Mutating an antibody against a bleomycin resistance protein

The target is a bleomycin resistance protein from Achromobacter, possibly just one domain of it. The site is a largely nonpolar patch where a helix meets strands and loops, with acidic residues at its edges.

Target sequence: MNFQITVSSIEPLLDALSEAGWPLYLAPEEKWYRSNAVELGVRQFLVQDPDGYLVRFSAKVGERKCWAAVVDK

The binder is an antibody Fv, with heavy and light chains each numbered sequentially. Starting design: VH: EVQLVESGGGLVQPGGSLRLSCAASGFSVFPYDIHWVRQAPGKGLEWVARIVPIFGRINYADSVKGRFTISADTSKNTAYLQMNSLRAEDTAVYYCARDLSKSTGDTFAYWGQGTLVTVSS VL: DIQMTQSPSSLSASVGDRVTITCRASQDISNYLAWYQQKPGKAPKLLIYSADSLQSGVPSRFSGSGSGTDFTLTISSLQPEDFATYYCQQSNSLPLTFGQGTKVEIK

A model of the two together, with the target as the first chain:
């Protein structure tokens, strides 16, 4: 079972988890998702909680225009 | 320096309620496992409850489940134990404790001084 | 639940003696075993974690050994400040459980 939690920034969470020695399941990554005429950017990571549930923390990092040079191929 | 300070113990009648506090300093409670451990007079140690505030994960010993509630207020850097429907067998010194690190399991590196709860008519 | 059984329940020893306390888990707990010292009116103090790792600030006369189900705490040369009650604790799974304690007294 997975949970997703949207936060304003993931870096303070990463610092806290590192201080306490929590291993990450998936290292921090930046992902861009297409949504109509824009791409939405997030920074995210996965960690297992004490019961083994995967928890995804993600923070919006921006929007960018889908420009024509990336179309129809 | 890491410190934990318990407060809120006292004398209470059976069926009564009491709230214990565990004020932390020198670290944030947010990413750590915070536990309550109790010791009845002249007896051994008994684990009571755990909270992991960053995940909101909470666990209880069967002996207190449904009667006790552990919580944390990260803004005050404090954990709490709300004890309801108290029984004579809940009489103990209550310690709060923090784990050493996640890699060692729940090993209690830091303890408060304890607070005495006496449940007696 | 994992039961932790300490032996002996109490012992008498003289300063300078080698003291050995054992702890048995009812199931395999790998190396997730801690040892604590407790003096009257005080909170427990962590001595050993992960079965054999010495906690910072703990004298080197304390040592731990074992894995799986059988664990040992050794005090190589007992000092006056070591007269206390000792507890083992499994940190493998919830509920966390402690041994019943071993009281070490002056002979």
């Amino acid at each position: 079972m997975n949970f997703q939690i949207t936060v304003s920034s993931i870096e303070p969470l990463l610092d806290a988890l590192s201080e306490a020695g929590w291993p990450l399941y998936l290292a921090p990554e930046e992902k861009w998702y297409r949504s109509n005429a824009v791409e939405l950017g997030v920074r995210q990571f996965l960690v297992q909680d004490p019961d083994g549930y995967l928890v995804r923390f993600s923070a919006k990092v921006g929007e960018r225009k889908c420009w024509a040079a990336v179309v129809d191929k | 320096e890491v410190q934990l300070v318990e407060s809120g113990g006292g004398l209470v009648q059976p069926g009564g309620s009491l709230r214990l506090s565990c004020a932390a300093s020198g670290f944030s409670v947010f990413p750590y496992d915070i536990h309550w451990v109790r010791q009845a007079p002249g007896k051994g140690l008994e684990w009571v409850a755990r909270i992991v505030p960053i995940f909101g994960r909470i666990n209880y010993a069967d002996s207190v489940k449904g009667r006790f509630t552990i919580s944390a207020d990260t803004s005050k850097n404090t954990a709490y134990l709300q004890m309801n429907s108290l029984r004579a067998e809940d009489t103990a010194v209550y310690y709060c404790a923090r784990d050493l690190s996640k890699s060692t399991g729940d090993t209690f590196a830091y303890w408060g001084q304890g607070t005495l709860v006496t449940v007696s008519s | 639940d994992i039961q932790m059984t300490q032996s002996p329940s109490s012992l008498s020893a003289s300063v300078g003696d080698r003291v050995t306390i054992t702890c048995r888990a009812s199931q395999d707990i790998s190396n997730y075993l801690a040892w604590y010292q407790q003096k009257p009116g005080k909170a427990p103090k962590l001595l050993i974690y992960s079965a054999d790792s010495l906690q910072s600030g703990v004298p080197s006369r304390f040592s731990g050994s074992g894995s799986g189900t059988d664990f040992t705490l050794t005090i190589s040369s007992l000092q006056p400040e070591d007269f206390a009650t000792y507890y083992c604790q499994q940190s493998n799974s919830l509920p966390l459980t402690f041994g019943q304690g071993t009281k070490v007294e002056i002979k």

All structures and binding outcomes here are computational estimates, and none has been measured. Each design is built on the best one so far, the working design, and compared with it.

The first design pairs heavy F30E with heavy R50L. Phe30, in CDR-H1, rests on the target's helical Leu13, while Arg50, in CDR-H2, only grazes target Pro50 and Asp51. The pair is expected to reduce affinity, and no reliable pose emerges. A carboxylate would be a poor neighbor for leucine, but either mutation could be responsible.

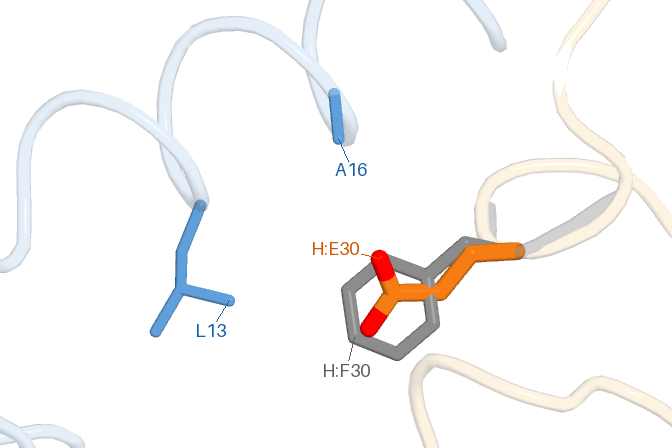
Heavy F30E laid onto the earlier pose near target Leu13 and Ala16, with the old side chain gray, the new one orange and target residues blue. In every panel, a dashed line is a polar contact in that particular model; the text counts only contacts that most of the models share.

Next come heavy Y32W and R57K. Tyr32 hydrogen-bonds to target Glu19 and packs against it and Ala20; Arg57 lies on target Pro50 and Asp51, forming a salt bridge with the latter. Together they are expected to enhance affinity, and this becomes the working design. Trp32 keeps only the Ala20 contact, but Lys57 bridges to both Asp49 and Asp51. Heavy Arg50 also pairs with Asp51 and heavy Phe55 reaches target Phe57, while heavy Lys102 loses a backbone hydrogen bond to Ala20. Better charge pairing with the acidic loop may outweigh the lost hydrogen bonds.

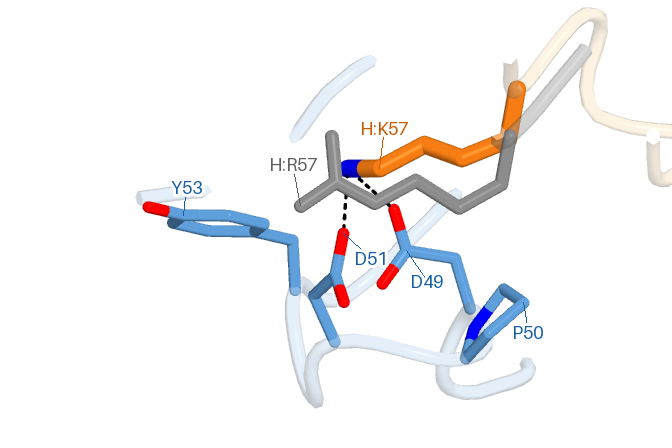
Heavy R57K beside target Asp49, Pro50, Asp51 and Tyr53.

Heavy F55M, K57R and K102F are then tried together. Phe55 nestles among target Trp22, Val47, Asp49, Pro50, Val55 and Phe57; Lys57 holds the two aspartates; and Lys102, in CDR-H3, leans on Trp22. A large drop in affinity is expected. The model cannot place this antibody with confidence. Losing the ring from such a well-enclosed spot is a plausible cause, though the mutations cannot be separated.

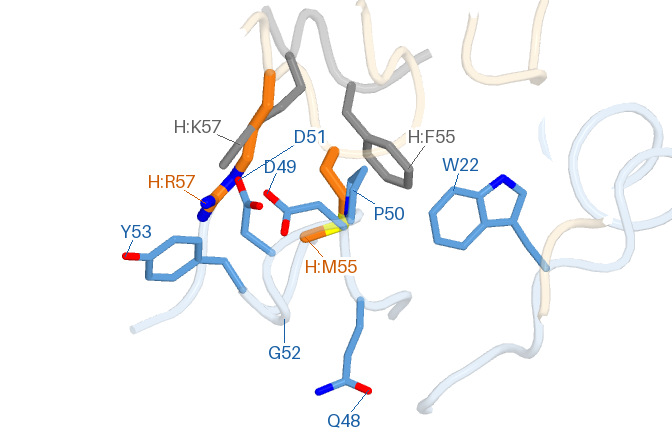
Heavy F55M and K57R laid onto the earlier pose, near target Trp22 and the stretch from Gln48 to Tyr53.

Heavy R50F alone replaces the arginine now paired with target Asp51. This is expected to reduce affinity sharply. There is no dependable pose to inspect, but phenylalanine cannot form a salt bridge, which suggests that the arginine's charge, shape or both matter here.

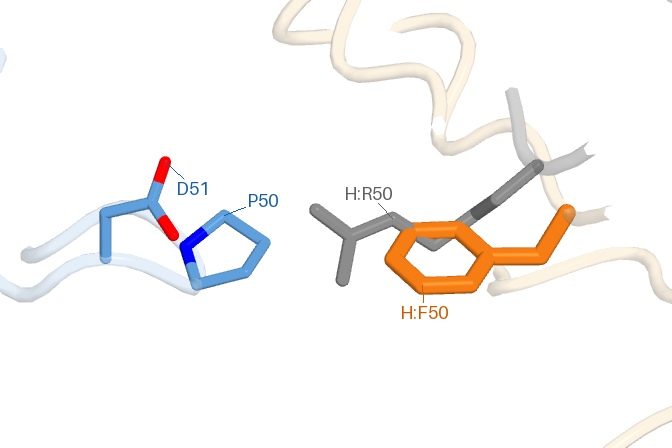
Heavy R50F next to target Pro50 and Asp51.

Heavy W32I with R50M changes the tryptophan on target Ala20 and that same arginine. Expected affinity falls a long way, and the binding mode becomes uncertain. Methionine is long and flexible but uncharged, so the missing salt bridge could again explain it; the smaller isoleucine may contribute.

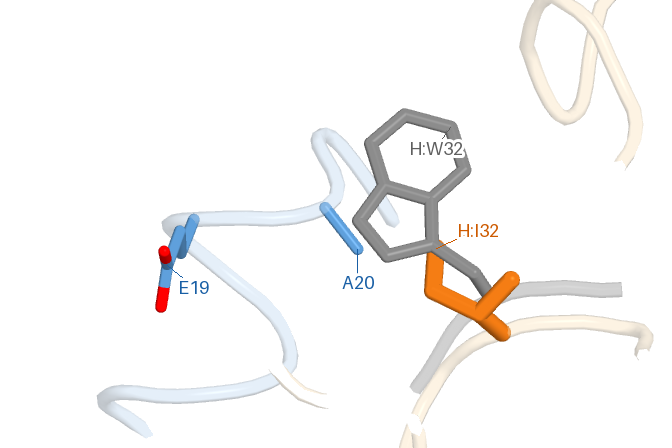
Heavy W32I near target Glu19 and Ala20.

Heavy F30V puts a smaller hydrophobic residue in place of the ring on target Leu13. The expected effect is reduced affinity, without a trustworthy pose. Since valine is nonpolar too, the position probably needs the reach or flat face of phenylalanine.

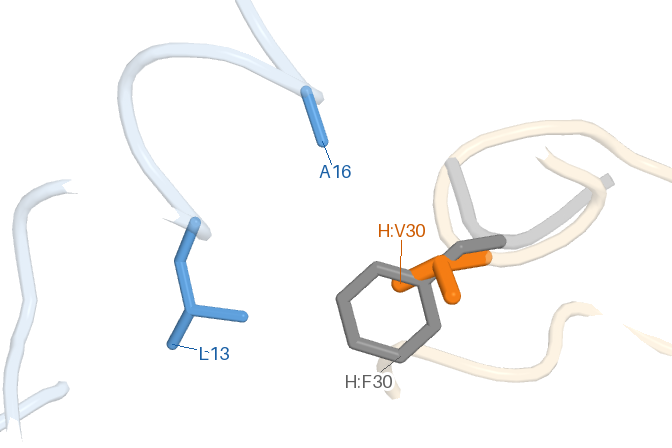
Heavy F30V facing target Leu13 and Ala16.

In CDR-H3, heavy K102Y and A109G alter the lysine on target Trp22 and an alanine with no steady target contact. These are expected to enhance affinity greatly, and both enter the working design. Tyr102 covers Trp22 and Pro23, while Gly109 makes no steady contact either. Heavy Phe30 loses its packing on Leu13, and heavy Lys57 its packing on Asp51, though the salt bridges persist. Aromatic rings sit well against tryptophan and proline, making tyrosine the likelier contributor, but glycine could affect the loop's shape.

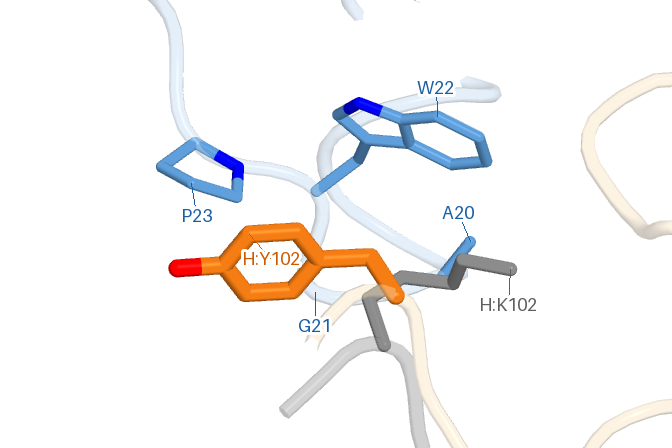
Heavy K102Y alongside target Ala20, Gly21, Trp22 and Pro23.

Heavy S28T adds a methyl group to a CDR-H1 serine that just brushes target Glu19. It is expected to reduce affinity substantially. No convincing pose results, and so faint a contact does not explain the loss.

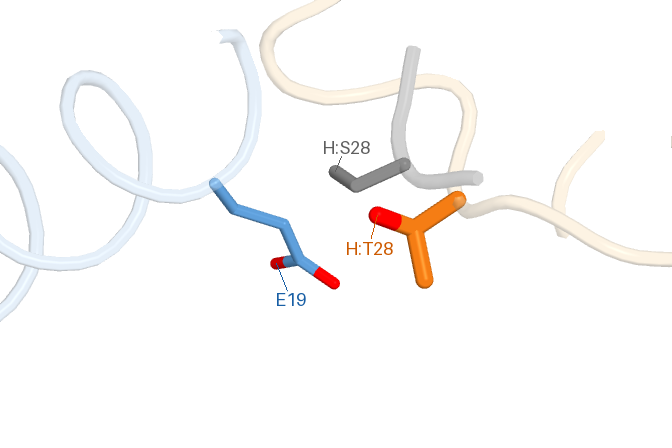
Heavy S28T near target Glu19.

Heavy W32V and Y102L exchange the rings on target Ala20 and on Trp22 and Pro23 for branched aliphatic groups. Much lower affinity is expected, with the pose left unresolved. Both replacements are shorter and may fail to cover the same surface, though their shares are unknown.

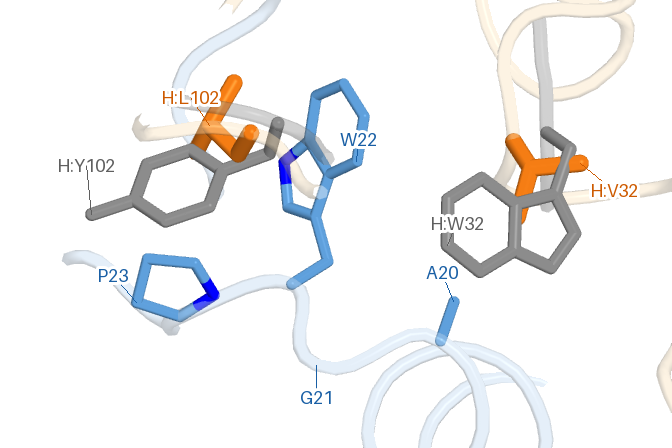
Heavy Y102L and W32V around target Ala20, Gly21, Trp22 and Pro23.

Back in CDR-H2, heavy V52I enlarges the valine on target Pro50, and heavy K57R changes the lysine bridging Asp49 and Asp51. The combination is expected to reduce affinity severely and yields no credible pose. Charge and hydrophobicity are preserved, so crowding is a reasonable guess, although the starting design did accommodate Arg57.

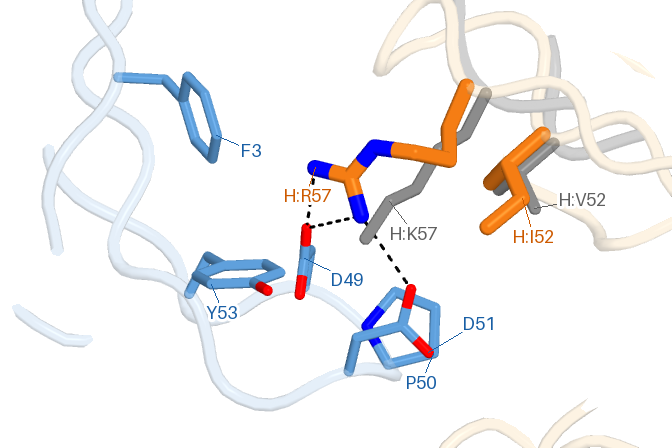
Heavy K57R and V52I with target Phe3, Asp49, Pro50, Asp51 and Tyr53.

Heavy D33L replaces a CDR-H1 aspartate lying against target Pro50. It is expected to enhance affinity and joins the working design. Leu33 packs on both Pro50 and Trp22, and heavy Arg50 now also packs on Pro50. Leucine probably suits these nonpolar rings better than a carboxylate, which is costly to strip of water and is close to an already acidic loop.

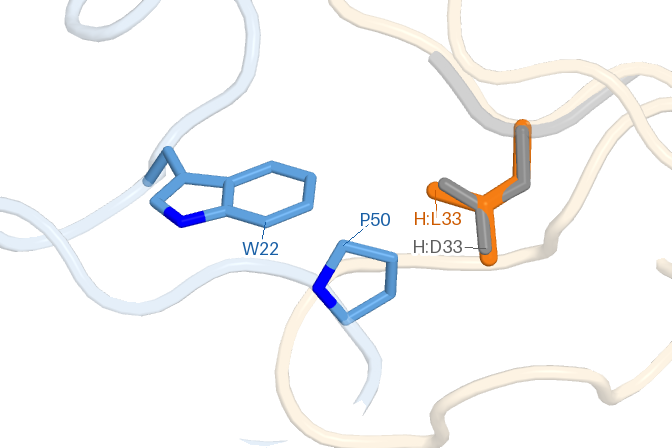
Heavy D33L beside target Trp22 and Pro50.

Heavy P31F and I54V both face the target helix, where Pro31 touches Ala16 and Ala20 and Ile54 touches Leu13 and Leu17. Affinity is expected to fall steeply, and the model settles on no reliable arrangement. Phenylalanine may be too bulky against the alanines, or valine too short to reach the leucines.

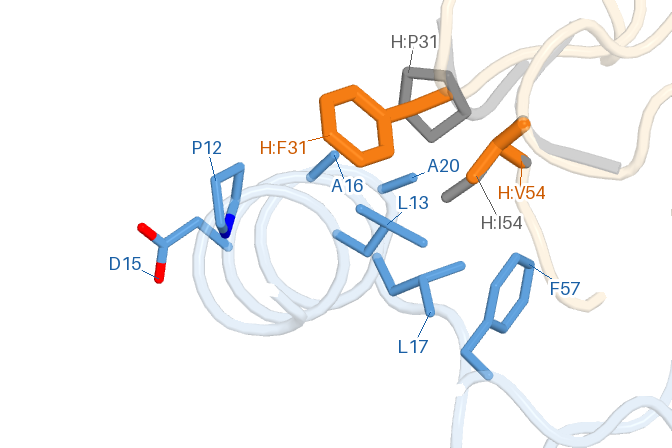
Heavy P31F and I54V laid onto the earlier pose, near target Leu13, Ala16, Leu17 and Ala20.

Heavy R50K and F55L change the arginine on target Pro50 and Asp51 and the phenylalanine enclosed by Trp22 and the strand residues. They too are expected to reduce affinity greatly, leaving no clear pose. Lysine keeps the charge but may lack the reach, and leucine may underfill the space around the ring.

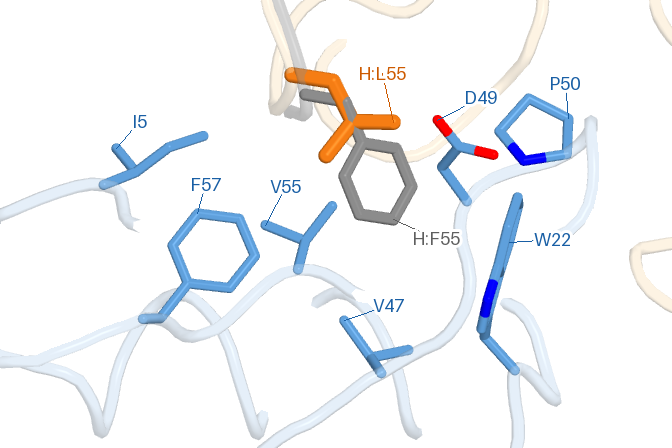
Heavy F55L laid onto the earlier pose among target Ile5, Trp22, Val47, Asp49, Pro50, Val55 and Phe57.

Heavy Y102S removes the ring lying on target Trp22 and Pro23. This is expected to reduce affinity. Ser102 still touches Trp22 and gains a hydrogen bond to the Gly21 backbone, but loses Pro23. Broad packing seems to be worth more here than that bond, consistent with tyrosine contributing to the earlier gain.

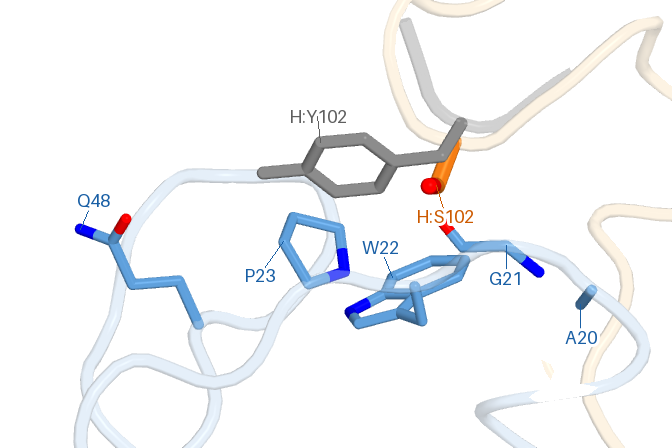
Heavy Y102S near target Ala20, Gly21, Trp22, Pro23 and Gln48.

Heavy P31A and W32K are combined with light L94F. Pro31 sits on target Ala16 and Ala20, Trp32 on Ala20, and Leu94, in CDR-L3, only skims Asp51. The set is expected to enhance affinity and becomes the working design. Ala31 retains just Ala16, Lys32 packs on Ala20, and Phe94 remains marginal, while heavy Arg50 loses its packing on Pro50. These contacts do not explain the gain, and no single mutation can be credited.

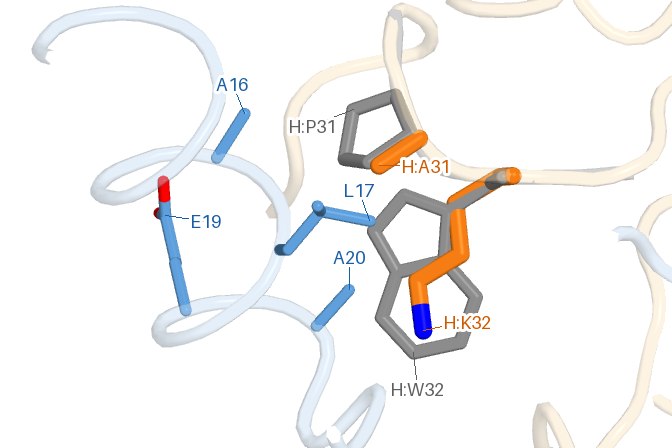
Heavy P31A and W32K against target Ala16, Leu17, Glu19 and Ala20.

That design is the best of the run, with a confidently modelled interface and much higher expected affinity than the start. It carries heavy P31A, Y32K, D33L, R57K, K102Y and A109G, plus light L94F.

Final design: VH: EVQLVESGGGLVQPGGSLRLSCAASGFSVFAKLIHWVRQAPGKGLEWVARIVPIFGKINYADSVKGRFTISADTSKNTAYLQMNSLRAEDTAVYYCARDLSYSTGDTFGYWGQGTLVTVSS VL: DIQMTQSPSSLSASVGDRVTITCRASQDISNYLAWYQQKPGKAPKLLIYSADSLQSGVPSRFSGSGSGTDFTLTISSLQPEDFATYYCQQSNSFPLTFGQGTKVEIK

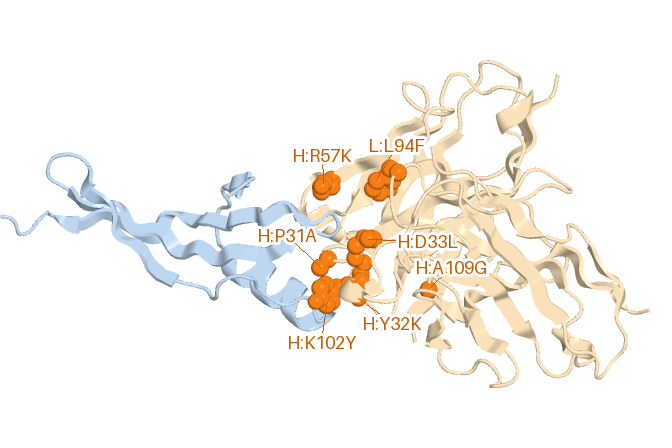
The final complex, with the target pale blue, the binder pale orange and side chains that differ from the start as orange spheres.

The predictions favor a heavy-chain interface with nonpolar packing around target Trp22 and positive charge at the acidic loop. On the heavy chain, that means Phe55 among Trp22 and the strands, Leu33 on Trp22 and Pro50, Val52 on Pro50, and Tyr102 across Trp22 and Pro23. Arg50 pairs with target Asp51, and Lys57 with both Asp49 and Asp51. Along the target helix, heavy Phe30 and Ile54 cover the leucines, with a small residue at 31. Heavy position 32 accepts tyrosine, tryptophan or lysine, so neither a ring nor hydrogen bonding to Glu19 appears essential.

The predictions argue against shrinking heavy Phe30 or Tyr102, removing the charge of Arg50, restoring aspartate at 33, or putting threonine at 28. Smaller residues at 54 or 55, larger ones at 31 or 52, valine or isoleucine at 32, and a return to arginine at 57 also appear in poorer designs, but only alongside other mutations. Heavy Asp106 remains close to the like-charged target Asp51, a possible repulsion that no design tests.